# A Nanobody Against a GreA/GreB C-Terminal Domain Protein, One Replacement at a Time

The target is a transcription elongation factor GreA/GreB C-terminal domain-containing protein from Flavobacteriaceae. The binder is a nanobody of 120 residues. Structures and outcomes here are computed, not measured: what each replacement does is inferred from how favorably a structure prediction model judges the interface.

Target sequence: MKHNELIIEENEFELLKKIINSPQKKTDNVYKQSVRRLENELKSAKILKNEEMPADIVRINSSITVKIEPNLIRDFKIVFPEKSNITQNKLSILSPMALALYGYSVNDEISWQFPSGINKIKILKVQ

Starting design: QVQLQESGGGSVQAGGSLRLSCVASGSTISIYVMDWYRQAPGKQRELVAGIDPQGKASYGDFVKGRFTISRDNAKNTVYLQMDSLKPEDTAVYYCAAVDLAYLPAESYYWGHGTQVTVSS

Structure prediction before any mutation:
Amino acid sequence: MKHNELIIEENEFELLKKIINSPQKKTDNVYKQSVRRLENELKSAKILKNEEMPADIVRINSSITVKIEPNLIRDFKIVFPEKSNITQNKLSILSPMALALYGYSVNDEISWQFPSGINKIKILKVQ
Amino acid sequence: QVQLQESGGGSVQAGGSLRLSCVASGSTISIYVMDWYRQAPGKQRELVAGIDPQGKASYGDFVKGRFTISRDNAKNTVYLQMDSLKPEDTAVYYCAAVDLAYLPAESYYWGHGTQVTVSS
Repeated sequence: MKHNELIIEENEFELLKKIINSPQKKTDNVYKQSVRRLENELKSAKILKNEEMPADIVRINSSITVKIEPNLIRDFKIVFPEKSNITQNKLSILSPMALALYGYSVNDEISWQFPSGINKIKILKVQ
Repeated sequence: QVQLQESGGGSVQAGGSLRLSCVASGSTISIYVMDWYRQAPGKQRELVAGIDPQGKASYGDFVKGRFTISRDNAKNTVYLQMDSLKPEDTAVYYCAAVDLAYLPAESYYWGHGTQVTVSS
């Protein structure tokens, strides 16, 4: 993680706390690992106002470009659950993918299990 | 849920072309990222190309402009046009439907595969 700590906007902090503390029926390992990561990071998070947030951090309403090794590029936007629309590449913050990337920054790399083996997802752009 | 069937494979000489088709049933492809993977004997499956629901395509580095992925949501079909084929392109080619929101390996739906053989 480019930053040594989670930097989070104050309203998003409250939302993520609700997500982490809510009972979930999902048994997906990615979802579980992402929730566990965020649970730990929220304990010592740096909470900022919206206007103070660094521009390169993945958050709700971010449009994100990632590179999946070896060189596939995928774009999507992280949105509130009610604005989800997969055909427009709008992913709910509740999705495993969105939670796994939340709080990372441009140039961060996340290891991921693909059918081709463990490969890296690199964050190329956050807007 | 979604079932995928590839076709269009076969044997071709180096420099030749093939067009692979992947027809889906049981669900519309409009909600999936559609990928092509390939696997040569003794090697791991490798990602060849992908196309998102918006129609944006991306390719593995080894493609070097030789392949073109496209989708036709009305026909529930994804294509891989392969030009300037090389013997190292010899492999079984698999179509996959991927739910972008999840991306664990178990959320991939796979076709049966079609053999592509390129002779020197």

Residues are numbered sequentially along each chain, not by an antibody scheme.

In the starting model, the binder's CDR2 lies along target strand residues L72, I73 and D75 and the loop T87 to N89. There D52 hydrogen-bonds to N89, P53 packs on T87, Q54 reaches the T87 backbone and Q88, K56 forms a salt bridge with D75, and S58 hydrogen-bonds to the I73 backbone while touching L72. In CDR1, D35 pairs with the target's R74.

CDR3 covers a more hydrophobic area. L100 packs on L91, Y102 on P96, L103 on M97 and W112, P104 on V30, and Y108 on P115, while A101 pairs backbone to backbone with M97. Framework residues Y37 and W110 also rest on P115, L47 on L72, and D61 hydrogen-bonds to N71.

## 1. Position 56, CDR2

K56 of the binder packs on the target's D75 and forms a salt bridge with it. What happens with K56->I?

The replacement is predicted to be deleterious, so K56 stays. The model does not place I56 reliably, so its new contacts cannot be described. A likely reason is charge: isoleucine cannot pair with an acidic residue as lysine does.

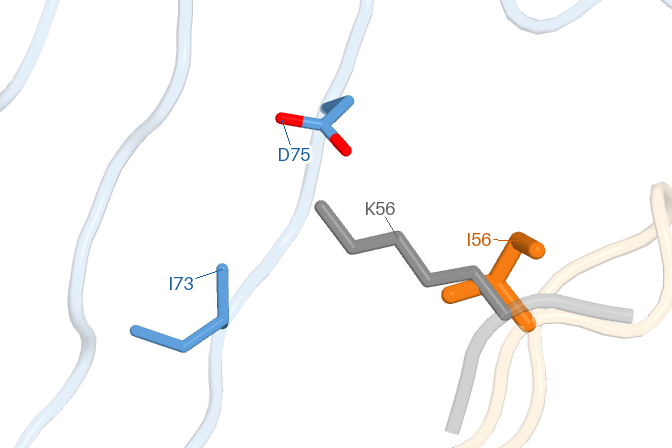
Close-up of K56->I near target residues I73 and D75, with the old side chain gray, the new one orange and the target's residues blue. Dashes in these pictures mark polar contacts in a single prediction; the description keeps to bonds found in a majority of the models.

## 2. Positions 56, 104 and 108

Now K56->N, P104->H and Y108->L are made together. K56 pairs with D75, P104 packs on V30, and Y108 packs on P115. How does the trio compare with the best design so far?

It is predicted to be deleterious, and none of the three is kept. No new side chain has a dependable position. Asparagine, being uncharged, would give up the salt bridge with D75, which may contribute, but the trial cannot divide the blame among the three.

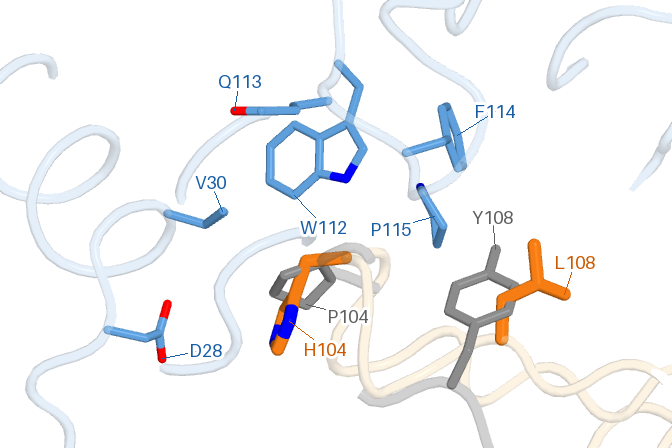
Close-up of P104->H and Y108->L, with target residues D28, V30, W112, Q113, F114 and P115.

## 3. Positions 58, 104 and 108

S58 touches L72 and I73 and hydrogen-bonds to the I73 backbone. What if S58->K is combined with P104->L and Y108->I, at the positions facing V30 and P115?

This variant too is predicted to be deleterious, and the starting design remains the best so far. Its side chains are not confidently placed. Lysine is much larger than serine and may not fit the same spot, though the effect could equally come from either CDR3 replacement.

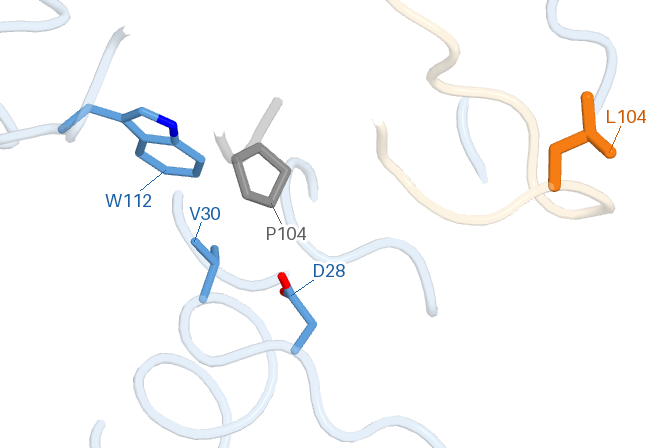
Close-up of P104->L, the variant laid onto the earlier design's pose, with target residues D28, V30 and W112.

## 4. Position 54, CDR2

Q54 hydrogen-bonds to the backbone of T87 and packs on Q88. What does Q54->K do?

It is predicted to be beneficial, and K54 is carried forward. The hydrogen bond to T87 disappears, while the side chain now packs on both Q88 and N89. Lysine's longer chain plausibly helps it cover more of this polar loop, enough to offset the lost bond.

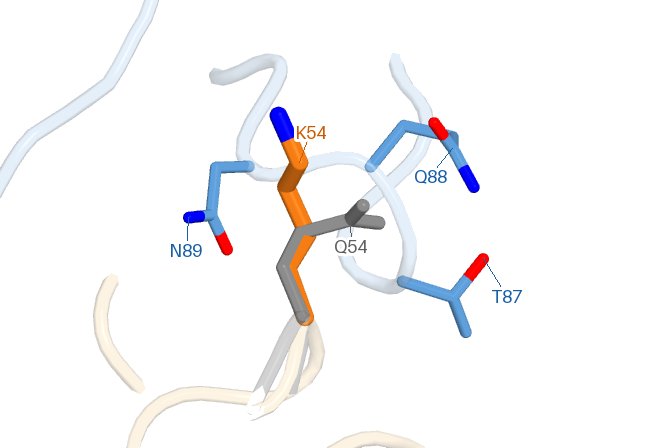
Close-up of Q54->K, with target residues T87, Q88 and N89.

## 5. Position 54 again

K54 now packs on Q88 and N89. How much of that side chain is needed, if K54->G removes it?

The replacement is predicted to be deleterious, and K54 is retained. Glycine has no side chain with which to cover Q88 and N89, which probably explains the loss, although the model is unsure how this variant sits.

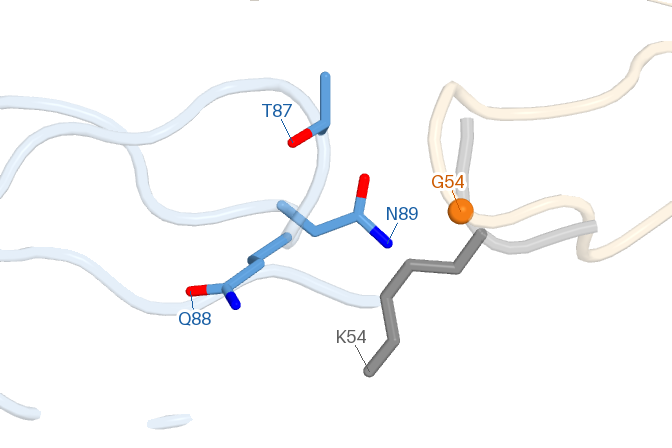
Close-up of K54->G, with target residues T87, Q88 and N89.

## 6. Positions 30, 31 and 100

In CDR1, S30 lightly touches T87, and I31 grazes I86 and T87. In CDR3, L100 packs on L91. What follows from S30->R, I31->G and L100->Q together?

The combination is predicted to be beneficial, and all three replacements join the best design so far. R30 and G31 keep the same light contacts. Q100 still packs on L91 and adds a hydrogen bond to N89; glutamine's polar end offers a plausible reason for the gain, though no variant tests it alone. Elsewhere, L103 now reaches V30 and P104 reaches F114, while K54 no longer packs on N89.

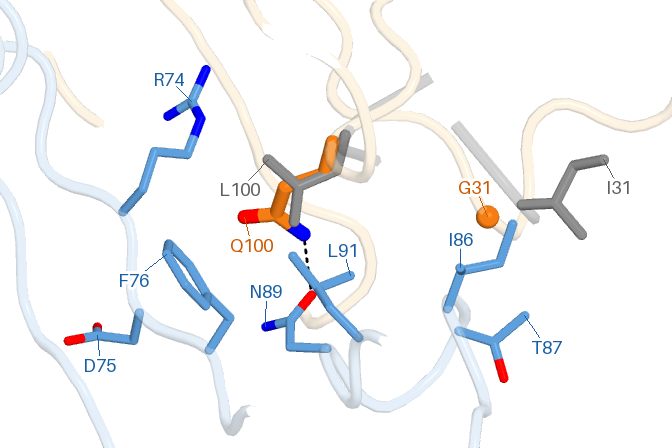
Close-up of L100->Q and I31->G, with target residues R74, D75, F76, I86, T87, N89 and L91.

## 7. Positions 52, 103 and 108

D52 hydrogen-bonds to N89, L103 packs among V30, M97 and W112, and Y108 packs on P115. What do D52->S, L103->Y and Y108->F do as a set?

They are predicted to be strongly deleterious, and the best design so far is unchanged. The new side chains cannot be placed with confidence. One possible factor is the loss of D52's negative charge, but all three positions changed at once, so the cause stays open.

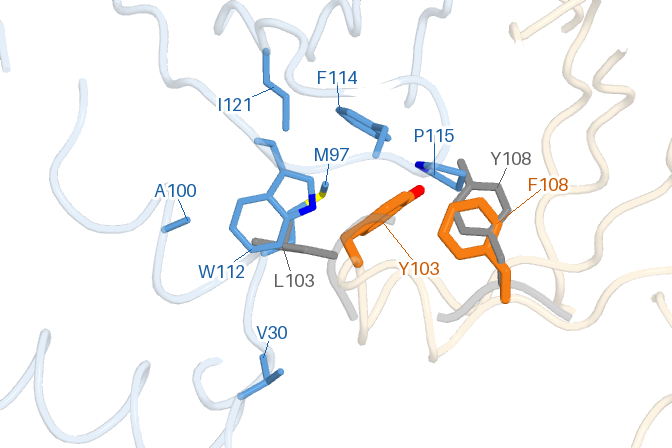
Close-up of L103->Y and Y108->F, with target residues V30, M97, A100, W112, F114, P115 and I121.

## 8. Positions 52, 59 and 102

Consider D52->E, which keeps the charge but lengthens the side chain, along with Y59->W and Y102->L. Y59 only grazes N71, whereas Y102 packs on P96. Is the set tolerated?

No: it is predicted to be strongly deleterious, and D52, Y59 and Y102 all remain. Again the model gives no reliable placement. Glutamate's extra length may spoil the fit against N89, but losing the aromatic ring at 102 could matter as well.

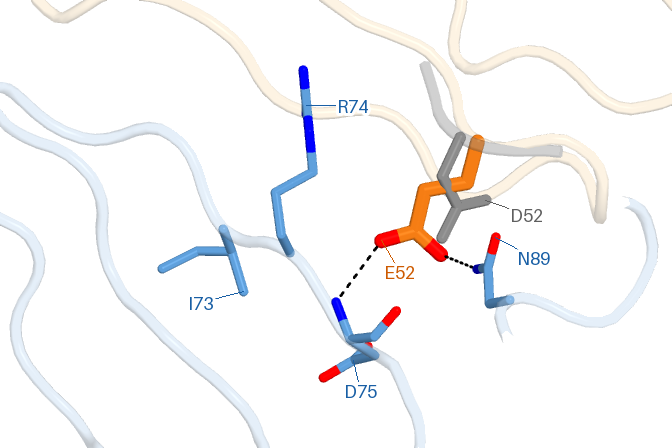
Close-up of D52->E, with target residues I73, R74, D75 and N89.

## 9. Position 104, CDR3

P104 packs on W112 and F114, and the target's acidic D28 lies close by. What does P104->R do?

It is predicted to be beneficial, and R104 is carried forward. The arginine forms a salt bridge with D28 and packs on V30 and W112, giving up F114. Opposite charges meeting at D28 are the likely reason. Around it, K54 regains N89, Q100 packs on F76, and the backbone of L103 hydrogen-bonds to W112, while L103's packing on V30 and W112 is lost. The binder's E106 no longer sits near the like-charged D28.

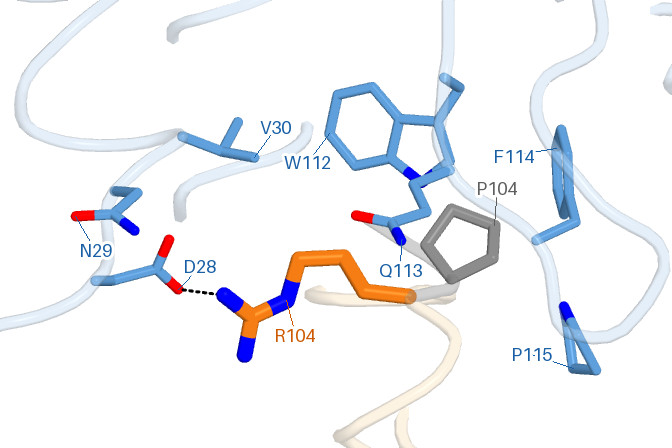
Close-up of P104->R, with target residues D28, N29, V30, W112, Q113, F114 and P115.

## 10. Position 58, CDR2

S58 packs on L72 and hydrogen-bonds to the I73 backbone. Does a longer polar side chain, S58->Q, serve as well?

It is predicted to be strongly deleterious, so serine stays. The listed contacts do not explain this: Q58 keeps the hydrogen bond and touches both L72 and I73, and the only loss is Q100's packing on F76. Glutamine's greater bulk may strain the fit.

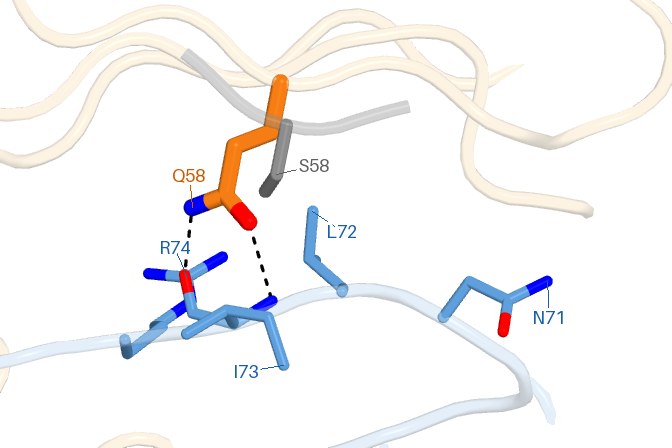
Close-up of S58->Q, with target residues N71, L72, I73 and R74.

## 11. Position 99, CDR3

D99 barely reaches the target's I86. What does D99->E change?

The replacement is predicted to be neutral, and D99 is left in place. E99 has no steady contact with the target, though Q100 gains a hydrogen bond to the D75 backbone. Glutamate is as charged as aspartate, so it probably offers the nonpolar I86 nothing new.

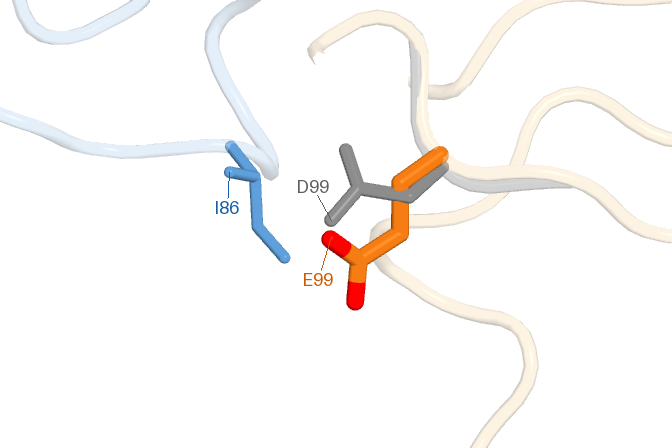
Close-up of D99->E, with target residue I86.

## 12. Position 58 once more

What if the side chain at 58 is nonpolar, as in S58->V?

This is predicted to be deleterious, and S58 is kept. V58 still packs on L72 but loses the hydrogen bond to the I73 backbone, which a valine side chain cannot make; that is the likely reason. Farther off, R104 loses its salt bridge with D28, and E106 comes to pack on V30.

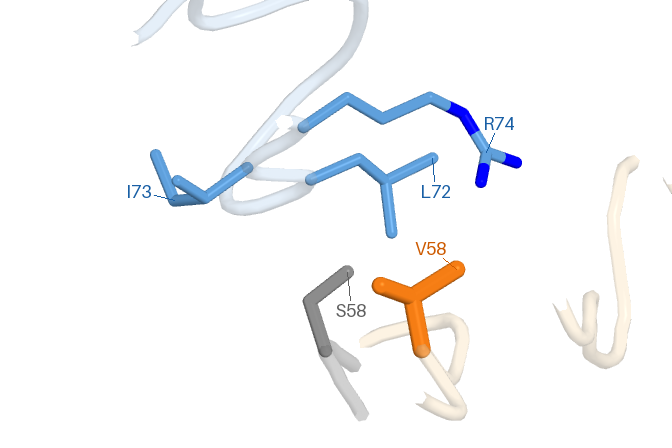
Close-up of S58->V, with target residues L72, I73 and R74.

## 13. Position 99 again

With D99 still in the best design so far, what does D99->L do beside I86?

It is predicted to be beneficial, and L99 is carried forward. Its own contact with I86 remains light. Q100 gains a hydrogen bond to the D75 backbone and loses F76, but the neutral glutamate variant gained that same bond, so the bond alone is a poor explanation. A nonpolar side chain simply seems better suited to lie near I86 than a charged one.

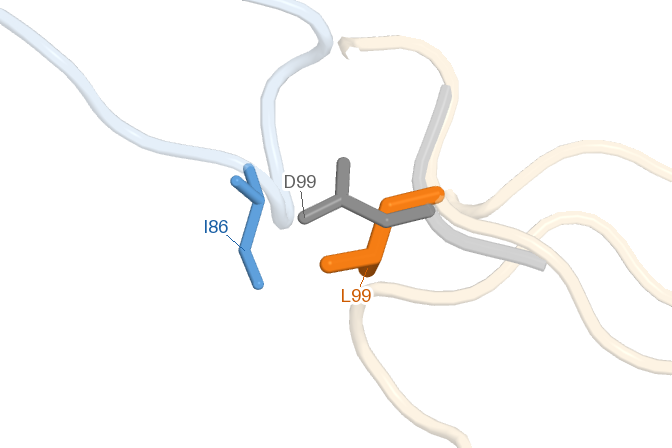
Close-up of D99->L, with target residue I86.

## 14. Positions 31, 53 and 99

G31 grazes I86 and T87, P53 packs on T87, and L99 lightly touches I86. How do G31->T, P53->G and L99->F fare together?

The set is predicted to be strongly deleterious, and none is adopted. T31 now packs on T87, F99 on I86 and A101 on L91. Against that, G53 loses steady contact, K54 no longer packs on N89, Q100 loses its hydrogen bond to N89, and A105 loses Q113. The new packing may come at the expense of the contacts around N89, but no single replacement can be blamed.

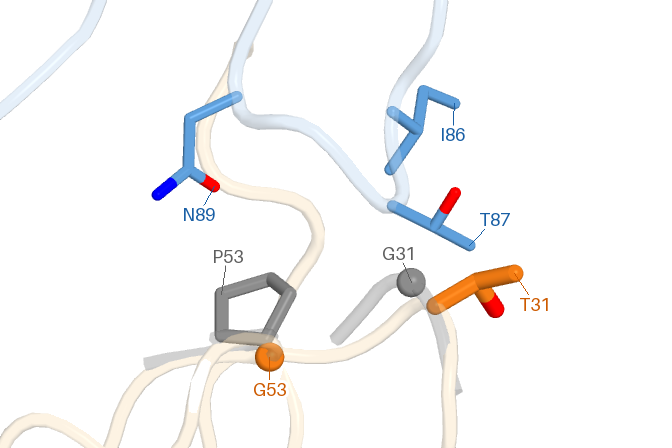
Close-up of G31->T and P53->G, with target residues I86, T87 and N89.

## 15. Position 105, CDR3

A105 pairs backbone to backbone with Q113 and packs on Q113, F114 and P115. What does A105->K do?

It is predicted to be neutral, and alanine stays. Every one of these contacts survives. The lysine gains no charged partner, which fits the lack of change.

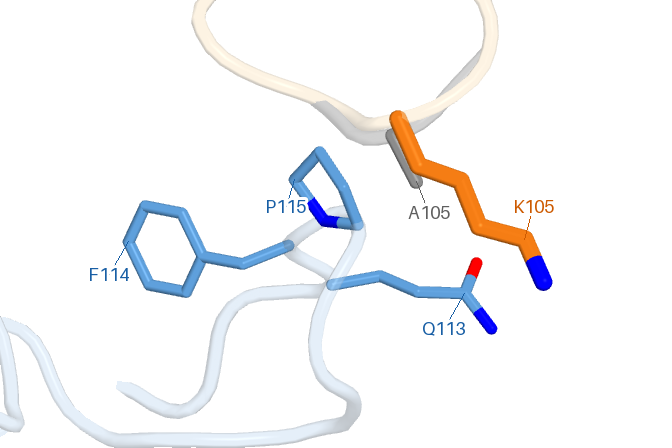
Close-up of A105->K, with target residues Q113, F114 and P115.

## 16. Position 52, CDR2

D52 has so far changed only in company. What does D52->T do by itself?

It is predicted to be strongly deleterious, and D52 stays. T52 loses the hydrogen bond to N89 and only brushes I73 and R74. P53 also drops T87, K54 drops N89 and Q100 drops L91, while L99 gains I86 and A101 gains L91. Aspartate's negative charge is probably part of what threonine cannot replace.

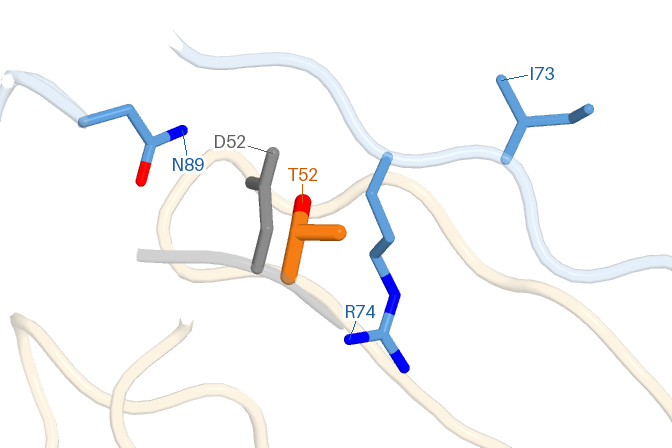
Close-up of D52->T, with target residues I73, R74 and N89.

## The overall best design

The best design overall is the one reached with D99->L. It carries S30->R, I31->G, Q54->K, D99->L, L100->Q and P104->R, and is predicted to be far better than the starting design, with moderate confidence in its interface.

Final design: QVQLQESGGGSVQAGGSLRLSCVASGSTIRGYVMDWYRQAPGKQRELVAGIDPKGKASYGDFVKGRFTISRDNAKNTVYLQMDSLKPEDTAVYYCAAVLQAYLRAESYYWGHGTQVTVSS

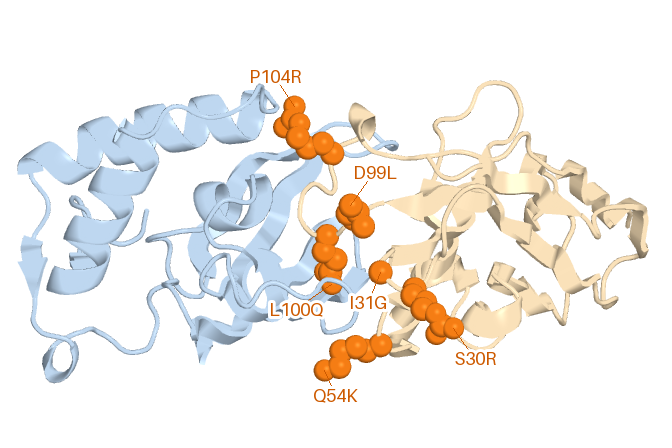
The whole final complex, target pale blue and binder pale orange, with the side chains that differ from the start as orange spheres.

## What this target wants from a binder

The predictions favor a CDR2 that matches the target's polar strand and loop closely. Position 52 favors aspartate: threonine alone is strongly unfavorable, and serine and glutamate fail in company. Position 54 favors a long side chain, with lysine ahead of glutamine and glycine poor. Position 56 favors lysine facing D75. Position 58 favors serine, small and able to hydrogen-bond; valine and glutamine both do worse alone.

In CDR3, position 104 favors arginine, which can pair with D28 and pack on V30 and W112. Position 99 favors leucine near I86 over aspartate or glutamate, while phenylalanine was tried only within a failing set. Glutamine at 100 looks useful for linking N89 and L91, but it arrived with R30 and G31, so its share is unknown. Position 105 accepts alanine or lysine equally.

The aromatic and nonpolar residues Y102, L103 and Y108, which face P96, M97 and P115, are best left alone, though the evidence is weaker because they changed only in groups. Above all, the predictions advise against removing charge at 52 or 56, or adding bulk at 58.